Engineer: The target is an ArsR family transcriptional regulator from Bacillota: MSLTRVFRALADETRRQILQLLQEGDLTAGEIAAHFELSWPTISHHLNVLKQAHLVQDYRKGQHIYYSLNTTVFQEVMSWVMALMAERERKKAGEAGRRGKEKQGGEGGCRRKIRARTMLSPGEA

The starting binder is a nanobody: QLQLVESGGGLVQAGGSMRLSCAASRNSVFNLMGWHRQAPGKQRELVAKISDLGTRYADSVKGRFTISRDNTKNTVYLQMNSLKVEDTAVYYCAAFLNSNPELYWGQGTQVTVSS

Backbone model:
Amino acid sequence: MSLTRVFRALADETRRQILQLLQEGDLTAGEIAAHFELSWPTISHHLNVLKQAHLVQDYRKGQHIYYSLNTTVFQEVMSWVMALMAERERKKAGEAGRRGKEKQGGEGGCRRKIRARTMLSPGEA
Amino acid sequence: QLQLVESGGGLVQAGGSMRLSCAASRNSVFNLMGWHRQAPGKQRELVAKISDLGTRYADSVKGRFTISRDNTKNTVYLQMNSLKVEDTAVYYCAAFLNSNPELYWGQGTQVTVSS
């Protein structure tokens, strides 16, 4: 999982709407596309971007292939944000008079959870 | 091996009507079937779709085009009425299967509307 890929995937409104649909239950590609007025190649592209960011995963159930949310990735992103906010509060309390330059205290948790992503390879295009 | 085969295209005068057909080469279960079109120099755009959610149309064709599916769900139709020159495009049948996340396309059929 690449943090850059995850944020890039989340930046698009249609992809966020797809994730909201999947929050209510798993859907096939056709069921997802049925909810949008976009061309189907555009929908297929969005699904691929979400899958490559590991925000969704597909699985077979009977004769259907469903997409589902990958909640582990969402939890990792939330943990990273929460750790960043906790470190800011600690540094604010300890660094009166400094300009918020921070030595890298980043060994304090969030980076380890992000490191658990197997895809910290660069997600640039 | 699944193929979508369009038929029914051709030349028609503005104000006229035309019916496109799309048949699947195999009995398959489709969640979503529909039609896209591509005019020269433009991107392919969704025209009409039919699914368990019902039928939906692009704003530019509402009230003029009707999508329907036969009882076997192997064939979808696009009835095009009150045709305009701007409806000129290659029309593509498309479908999503339940058992495969891939998008399937027909070969396309040319529709030309002359003034």

Where do they meet?

Analyst: With each chain numbered sequentially, not by an antibody scheme, the site centres on target W40, surrounded by binder L32, H36, L46, K49, A94, F96 and L103. The binder also covers the target helix around G30 and A34, while CDR3 reaches the target strand at H64 and I65. Every structure and binding effect here is computed, not measured.

Engineer: Does L103→I in the binder leave binding intact?

Analyst: Yes, and it greatly improves predicted binding, so this variant becomes the current lead. Both side chains at this CDR3 position rest against target W40 and P41. Binder S99 gains a backbone hydrogen bond with target Q63, while binder K49 leaves the tryptophan. Isoleucine branches nearer the backbone and may seat the loop better.

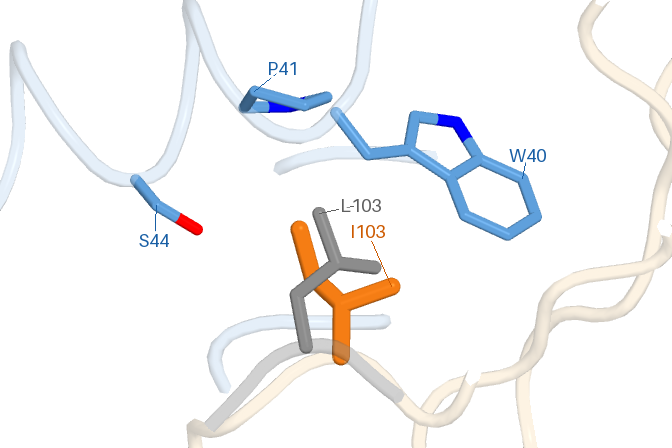
L103→I beside target W40, P41 and S44, with the old side chain gray, the new orange and the target blue. Here and below, any dashes link polar atoms that lie close in one sampled model; only those that persist from model to model count as bonds in the text.

Engineer: I'm deciding whether to order N31→K with G34→M. Does it bind better or worse than the current lead?

Analyst: Far worse in the prediction, with no reliable placement on the target. In the lead's CDR1, N31 hydrogen-bonds to target T28 and touches target G30, while binder G34 grazes target W40. Either longer side chain could crowd the interface.

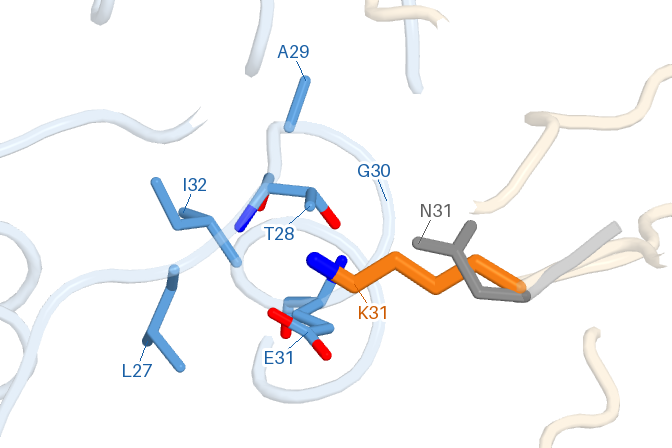
N31→K near target T28, G30 and E31, overlaid on the earlier design's pose.

Engineer: Does V29→D with N98→Y reduce affinity?

Analyst: No, predicted affinity rises, and both changes carry forward. Binder position 29, in CDR1, has no stable contact before or after. In CDR3, Y98 gives up asparagine's hydrogen bond to target H64 but still lies against it and keeps the backbone bond with target I65. Binder S99 loses its bond to target Q63. An aromatic ring may suit the histidine, though neither change is tested alone.

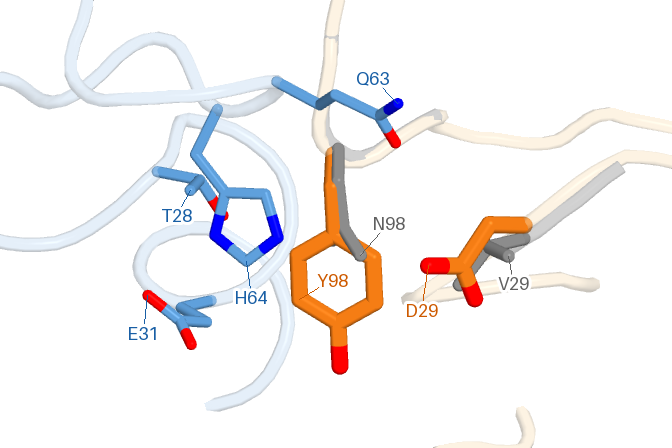
N98→Y and V29→D with target T28, E31, Q63 and H64.

Engineer: How does A95→F change affinity?

Analyst: It is predicted to lower it. Either residue at this CDR3 position only brushes target W40, and binder L53 loses contact with target H35. The ring adds bulk without adding interface, perhaps shifting the neighbouring loops.

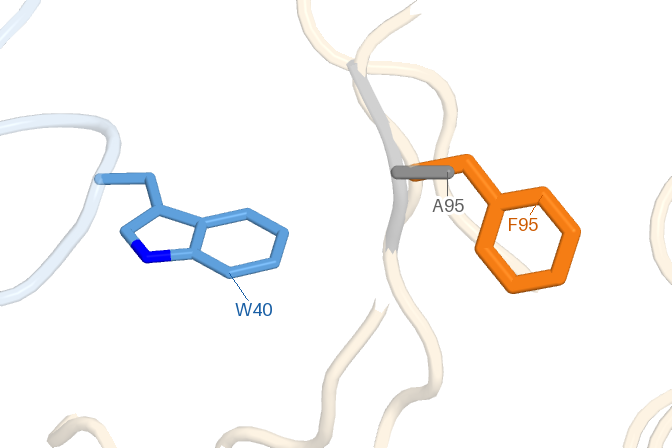
A95→F beside target W40.

Engineer: Is the L53→Y version a better binder than the current lead?

Analyst: No, they are on par in the prediction, so leucine stays. In CDR2, L53 lies against target A34 and H35, whereas tyrosine finds no lasting contact. Binder N31 gains a hydrogen bond to the backbone of target E31. Either that compensates, or the leucine's packing matters little.

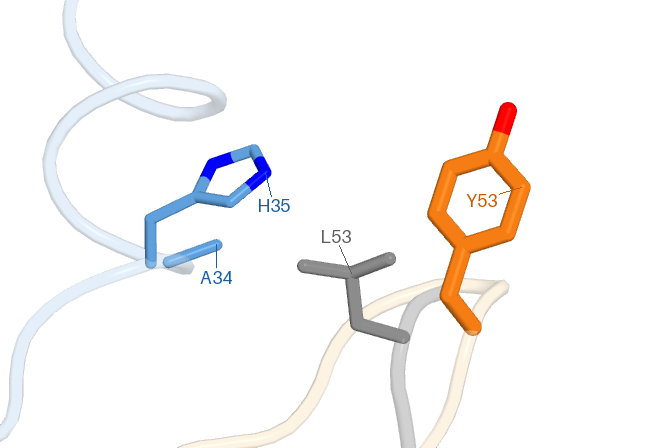
L53→Y with target A34 and H35.

Engineer: Does G34→A with A94→S leave binding intact?

Analyst: No, it severely impairs modelled binding, leaving no dependable pose. In the lead, binder A94 in CDR3 sits against target W40, with binder G34 close by. An added methyl may crowd the tryptophan, or a hydroxyl may suit its ring poorly.

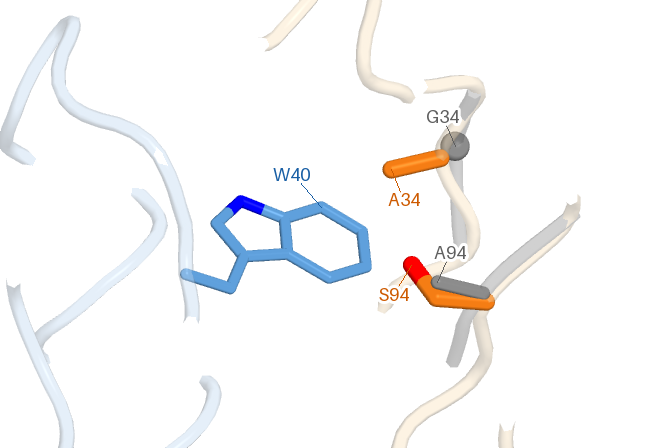
A94→S and G34→A around target W40, overlaid on the earlier design's pose.

Engineer: Would A95→W with S99→W bind better or worse?

Analyst: Worse; predicted binding drops steeply. In CDR3, W95 still only skims target W40. Binder W99 settles against target Q63, which serine hardly reaches, but binder P101 loses target Y67. Two large rings may distort the loop.

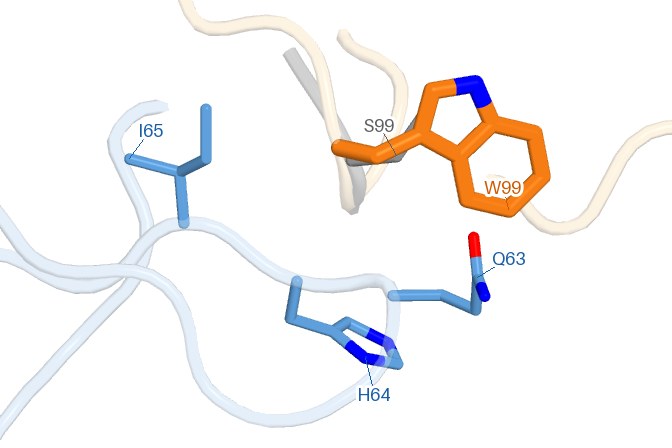
S99→W beside target Q63, H64 and I65.

Engineer: Does L32→V with L53→R reduce affinity?

Analyst: Yes, computed affinity falls. L32 in CDR1 spans target G30, A33, A34 and W40, and the shorter valine misses both alanines. Binder R53 keeps target H35 and hydrogen-bonds to it but loses target A34, while binder N31 gains a bond to target E31's backbone. The new polar contacts may not repay the lost nonpolar packing.

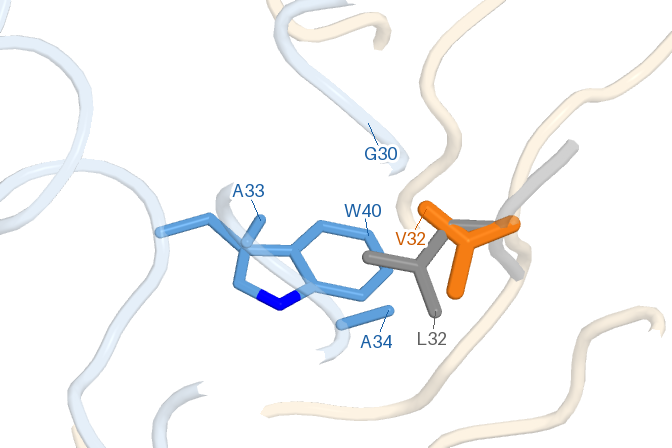
L32→V with target G30, A33, A34 and W40.

Engineer: What does L32→T alone do to affinity?

Analyst: It is expected to lower it sharply, and no convincing complex emerges. Threonine is shorter and more polar than leucine, so it probably covers the target's small helix residues and W40 poorly. This single change shows that the predictions depend on binder L32.

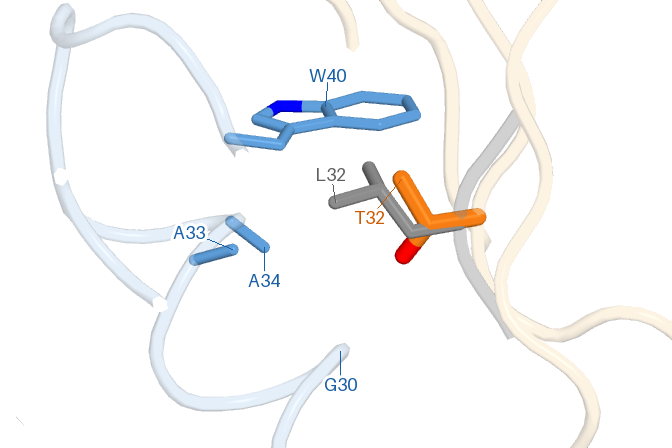
L32→T near target G30, A33, A34 and W40, overlaid on the earlier design's pose.

Engineer: Does S99→N with P101→F make a better binder?

Analyst: No, a much poorer one by prediction. Binder position 99 stays at the fringe of the interface. Binder F101 keeps proline's contacts with target I65 and Y67 and adds target D58, so the contacts don't explain the drop. Proline's rigidity may help shape CDR3.

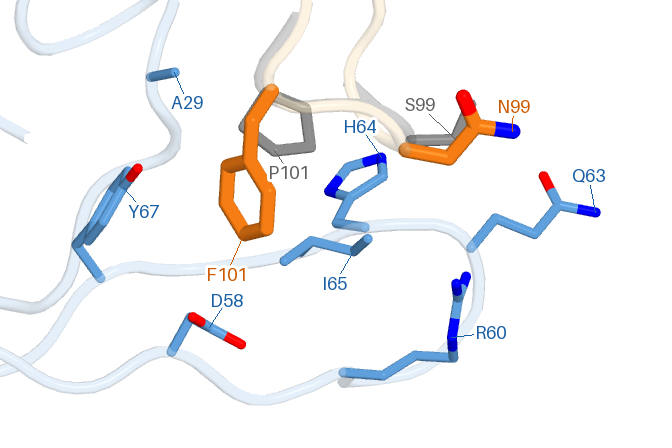
P101→F and S99→N with target D58, Q63, I65 and Y67.

Engineer: Does binding survive N31→Y with K49→Y?

Analyst: No, predicted binding suffers badly, and the binder's position becomes uncertain. In the lead, K49 in CDR2 hydrogen-bonds to the backbone of target A33, A34 and F36. Lysine's positive tip suits the exposed carbonyls at a helix end, which tyrosine is unlikely to match. Replacing binder N31, with its bond to target T28, may also contribute.

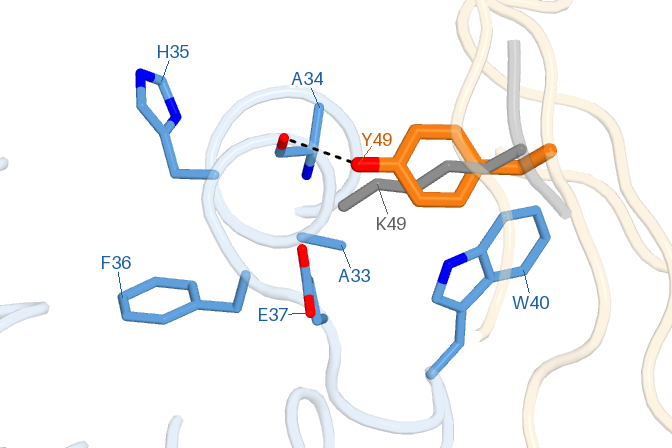
K49→Y near target A33, A34, F36 and W40.

Engineer: If I order N31→L with P101→V, should I expect better or worse binding?

Analyst: Much worse, according to the prediction, which gives no trustworthy pose. Leucine's side chain cannot reproduce the hydrogen bond to target T28, and valine removes the proline ring lying against target I65 and Y67. Either change could be responsible.

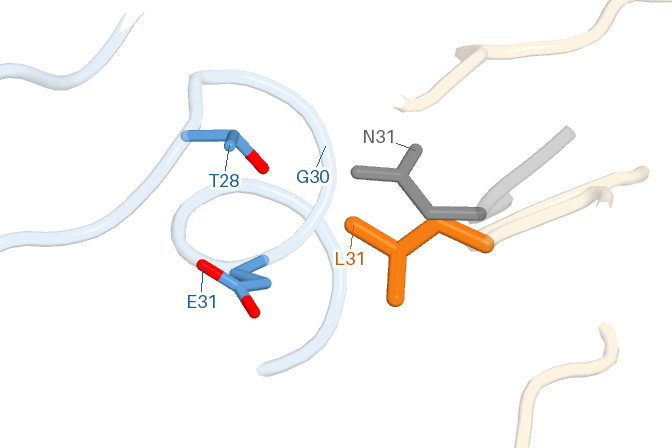
N31→L beside target T28, G30 and E31.

Engineer: Does N31→S with L53→G reduce affinity?

Analyst: No, it raises predicted affinity, and this variant becomes the current lead. Binder S31 only grazes target T28, G30 and E31, without asparagine's hydrogen bond, and binder G53 gives up target A34 and H35. Lost contacts don't explain a gain. Smaller residues may let the loops settle more easily, but the credit belongs to the pair.

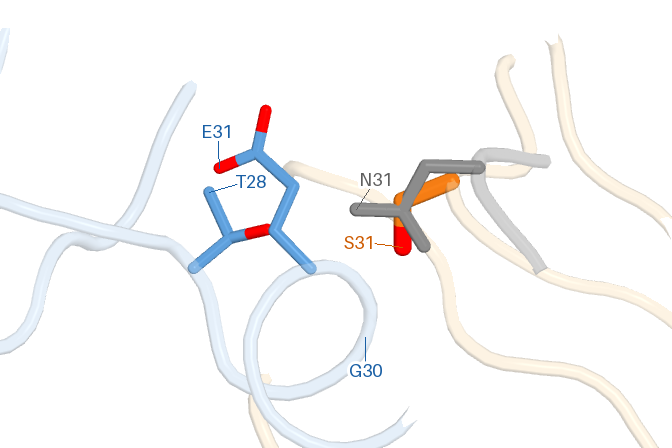
N31→S beside target T28, G30 and E31.

Engineer: How does F96→Y with Y98→R affect affinity?

Analyst: It is predicted to lower it. In CDR3, Y96 keeps phenylalanine's contacts with target A29, G30, A33 and W40. The lead's Y98 now touches target T28, E31 and H64; arginine loses the glutamate but keeps the backbone bond with target I65. Binder D29 gains a hydrogen bond to target H64. The cost may come from a hydroxyl in a nonpolar patch or from losing the ring at 98.

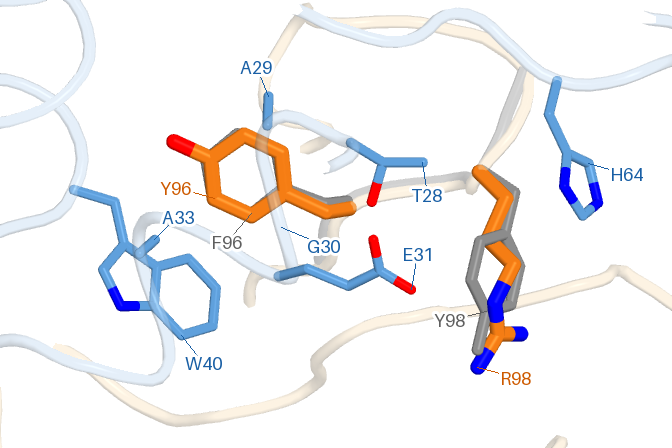
F96→Y and Y98→R with target T28, A29, G30, E31, A33, W40 and H64.

Engineer: Is L32→F with N100→H better than the current lead?

Analyst: No, it is modelled as a far poorer binder, with no settled arrangement on the target. Phenylalanine may be too bulky for leucine's place between the target helix and W40. Binder N100 in CDR3 hardly reaches target I65, but its replacement could still affect the loop.

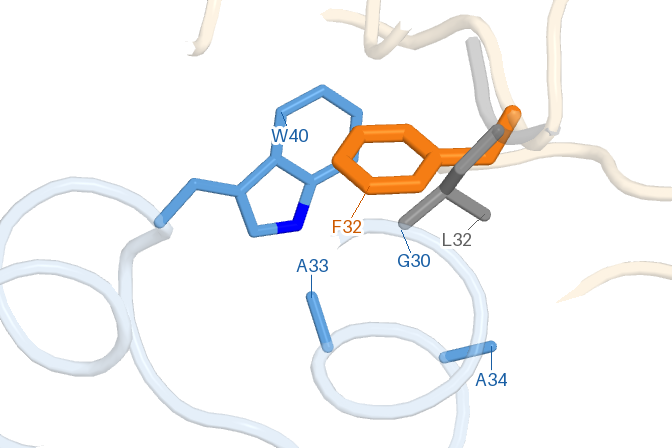
L32→F near target G30, A33, A34 and W40, overlaid on the earlier design's pose.

Engineer: Does S31→T leave binding intact?

Analyst: No, it impairs predicted binding, so serine stays. Threonine presses on target G30, where serine makes only glancing contact, and binder Y98 loses target E31. The extra methyl may nudge the binder out of its better fit.

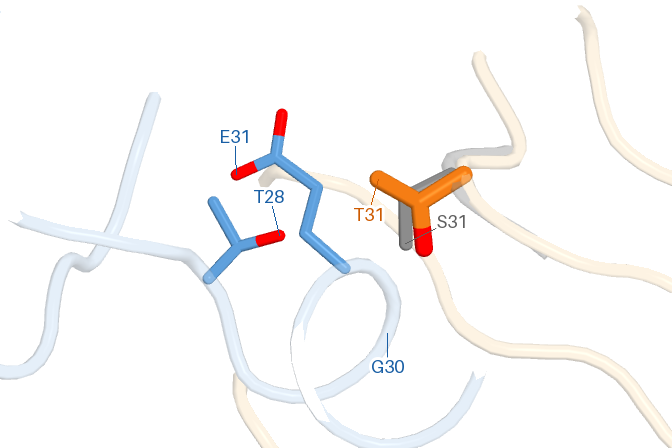
S31→T beside target T28, G30 and E31.

Engineer: Which variant ranks highest overall?

Analyst: The one carrying V29→D, N31→S, L53→G, N98→Y and L103→I. It has a confidently modelled interface and is predicted to bind far better than the start: QLQLVESGGGLVQAGGSMRLSCAASRNSDFSLMGWHRQAPGKQRELVAKISDGGTRYADSVKGRFTISRDNTKNTVYLQMNSLKVEDTAVYYCAAFLYSNPEIYWGQGTQVTVSS

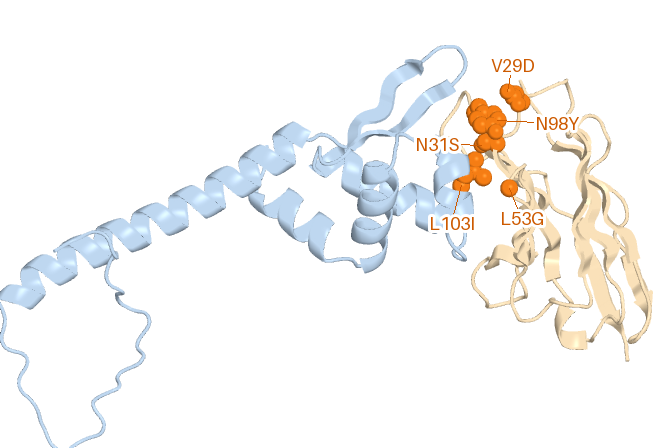
The whole complex, with the target pale blue, the binder pale orange and side chains that differ from the start as orange spheres.

Engineer: What does this target want from a binder?

Analyst: The predictions favor a close, mostly nonpolar fit around target W40 and P41, supplied by binder L32, A94, F96 and I103 with framework H36, L46 and W105. Single changes support isoleucine over leucine at 103 and leucine over threonine at 32.

Around that core, the favored design has binder K49 bonding to the target's helix end and binder R56 forming a salt bridge with target E37. Along the target strand, it has the binder's aromatic Y98 and rigid P101. These preferences rest on contacts or paired changes, so they are less certain.

The predictions also favor serine over threonine at binder position 31, while position 53 needs no target contact. They disfavor an aromatic ring at 95, every tested replacement of L32 and, in paired changes, large residues at 31 or anything beyond glycine at 34. Extra contacts at the rim do not reliably improve predicted binding.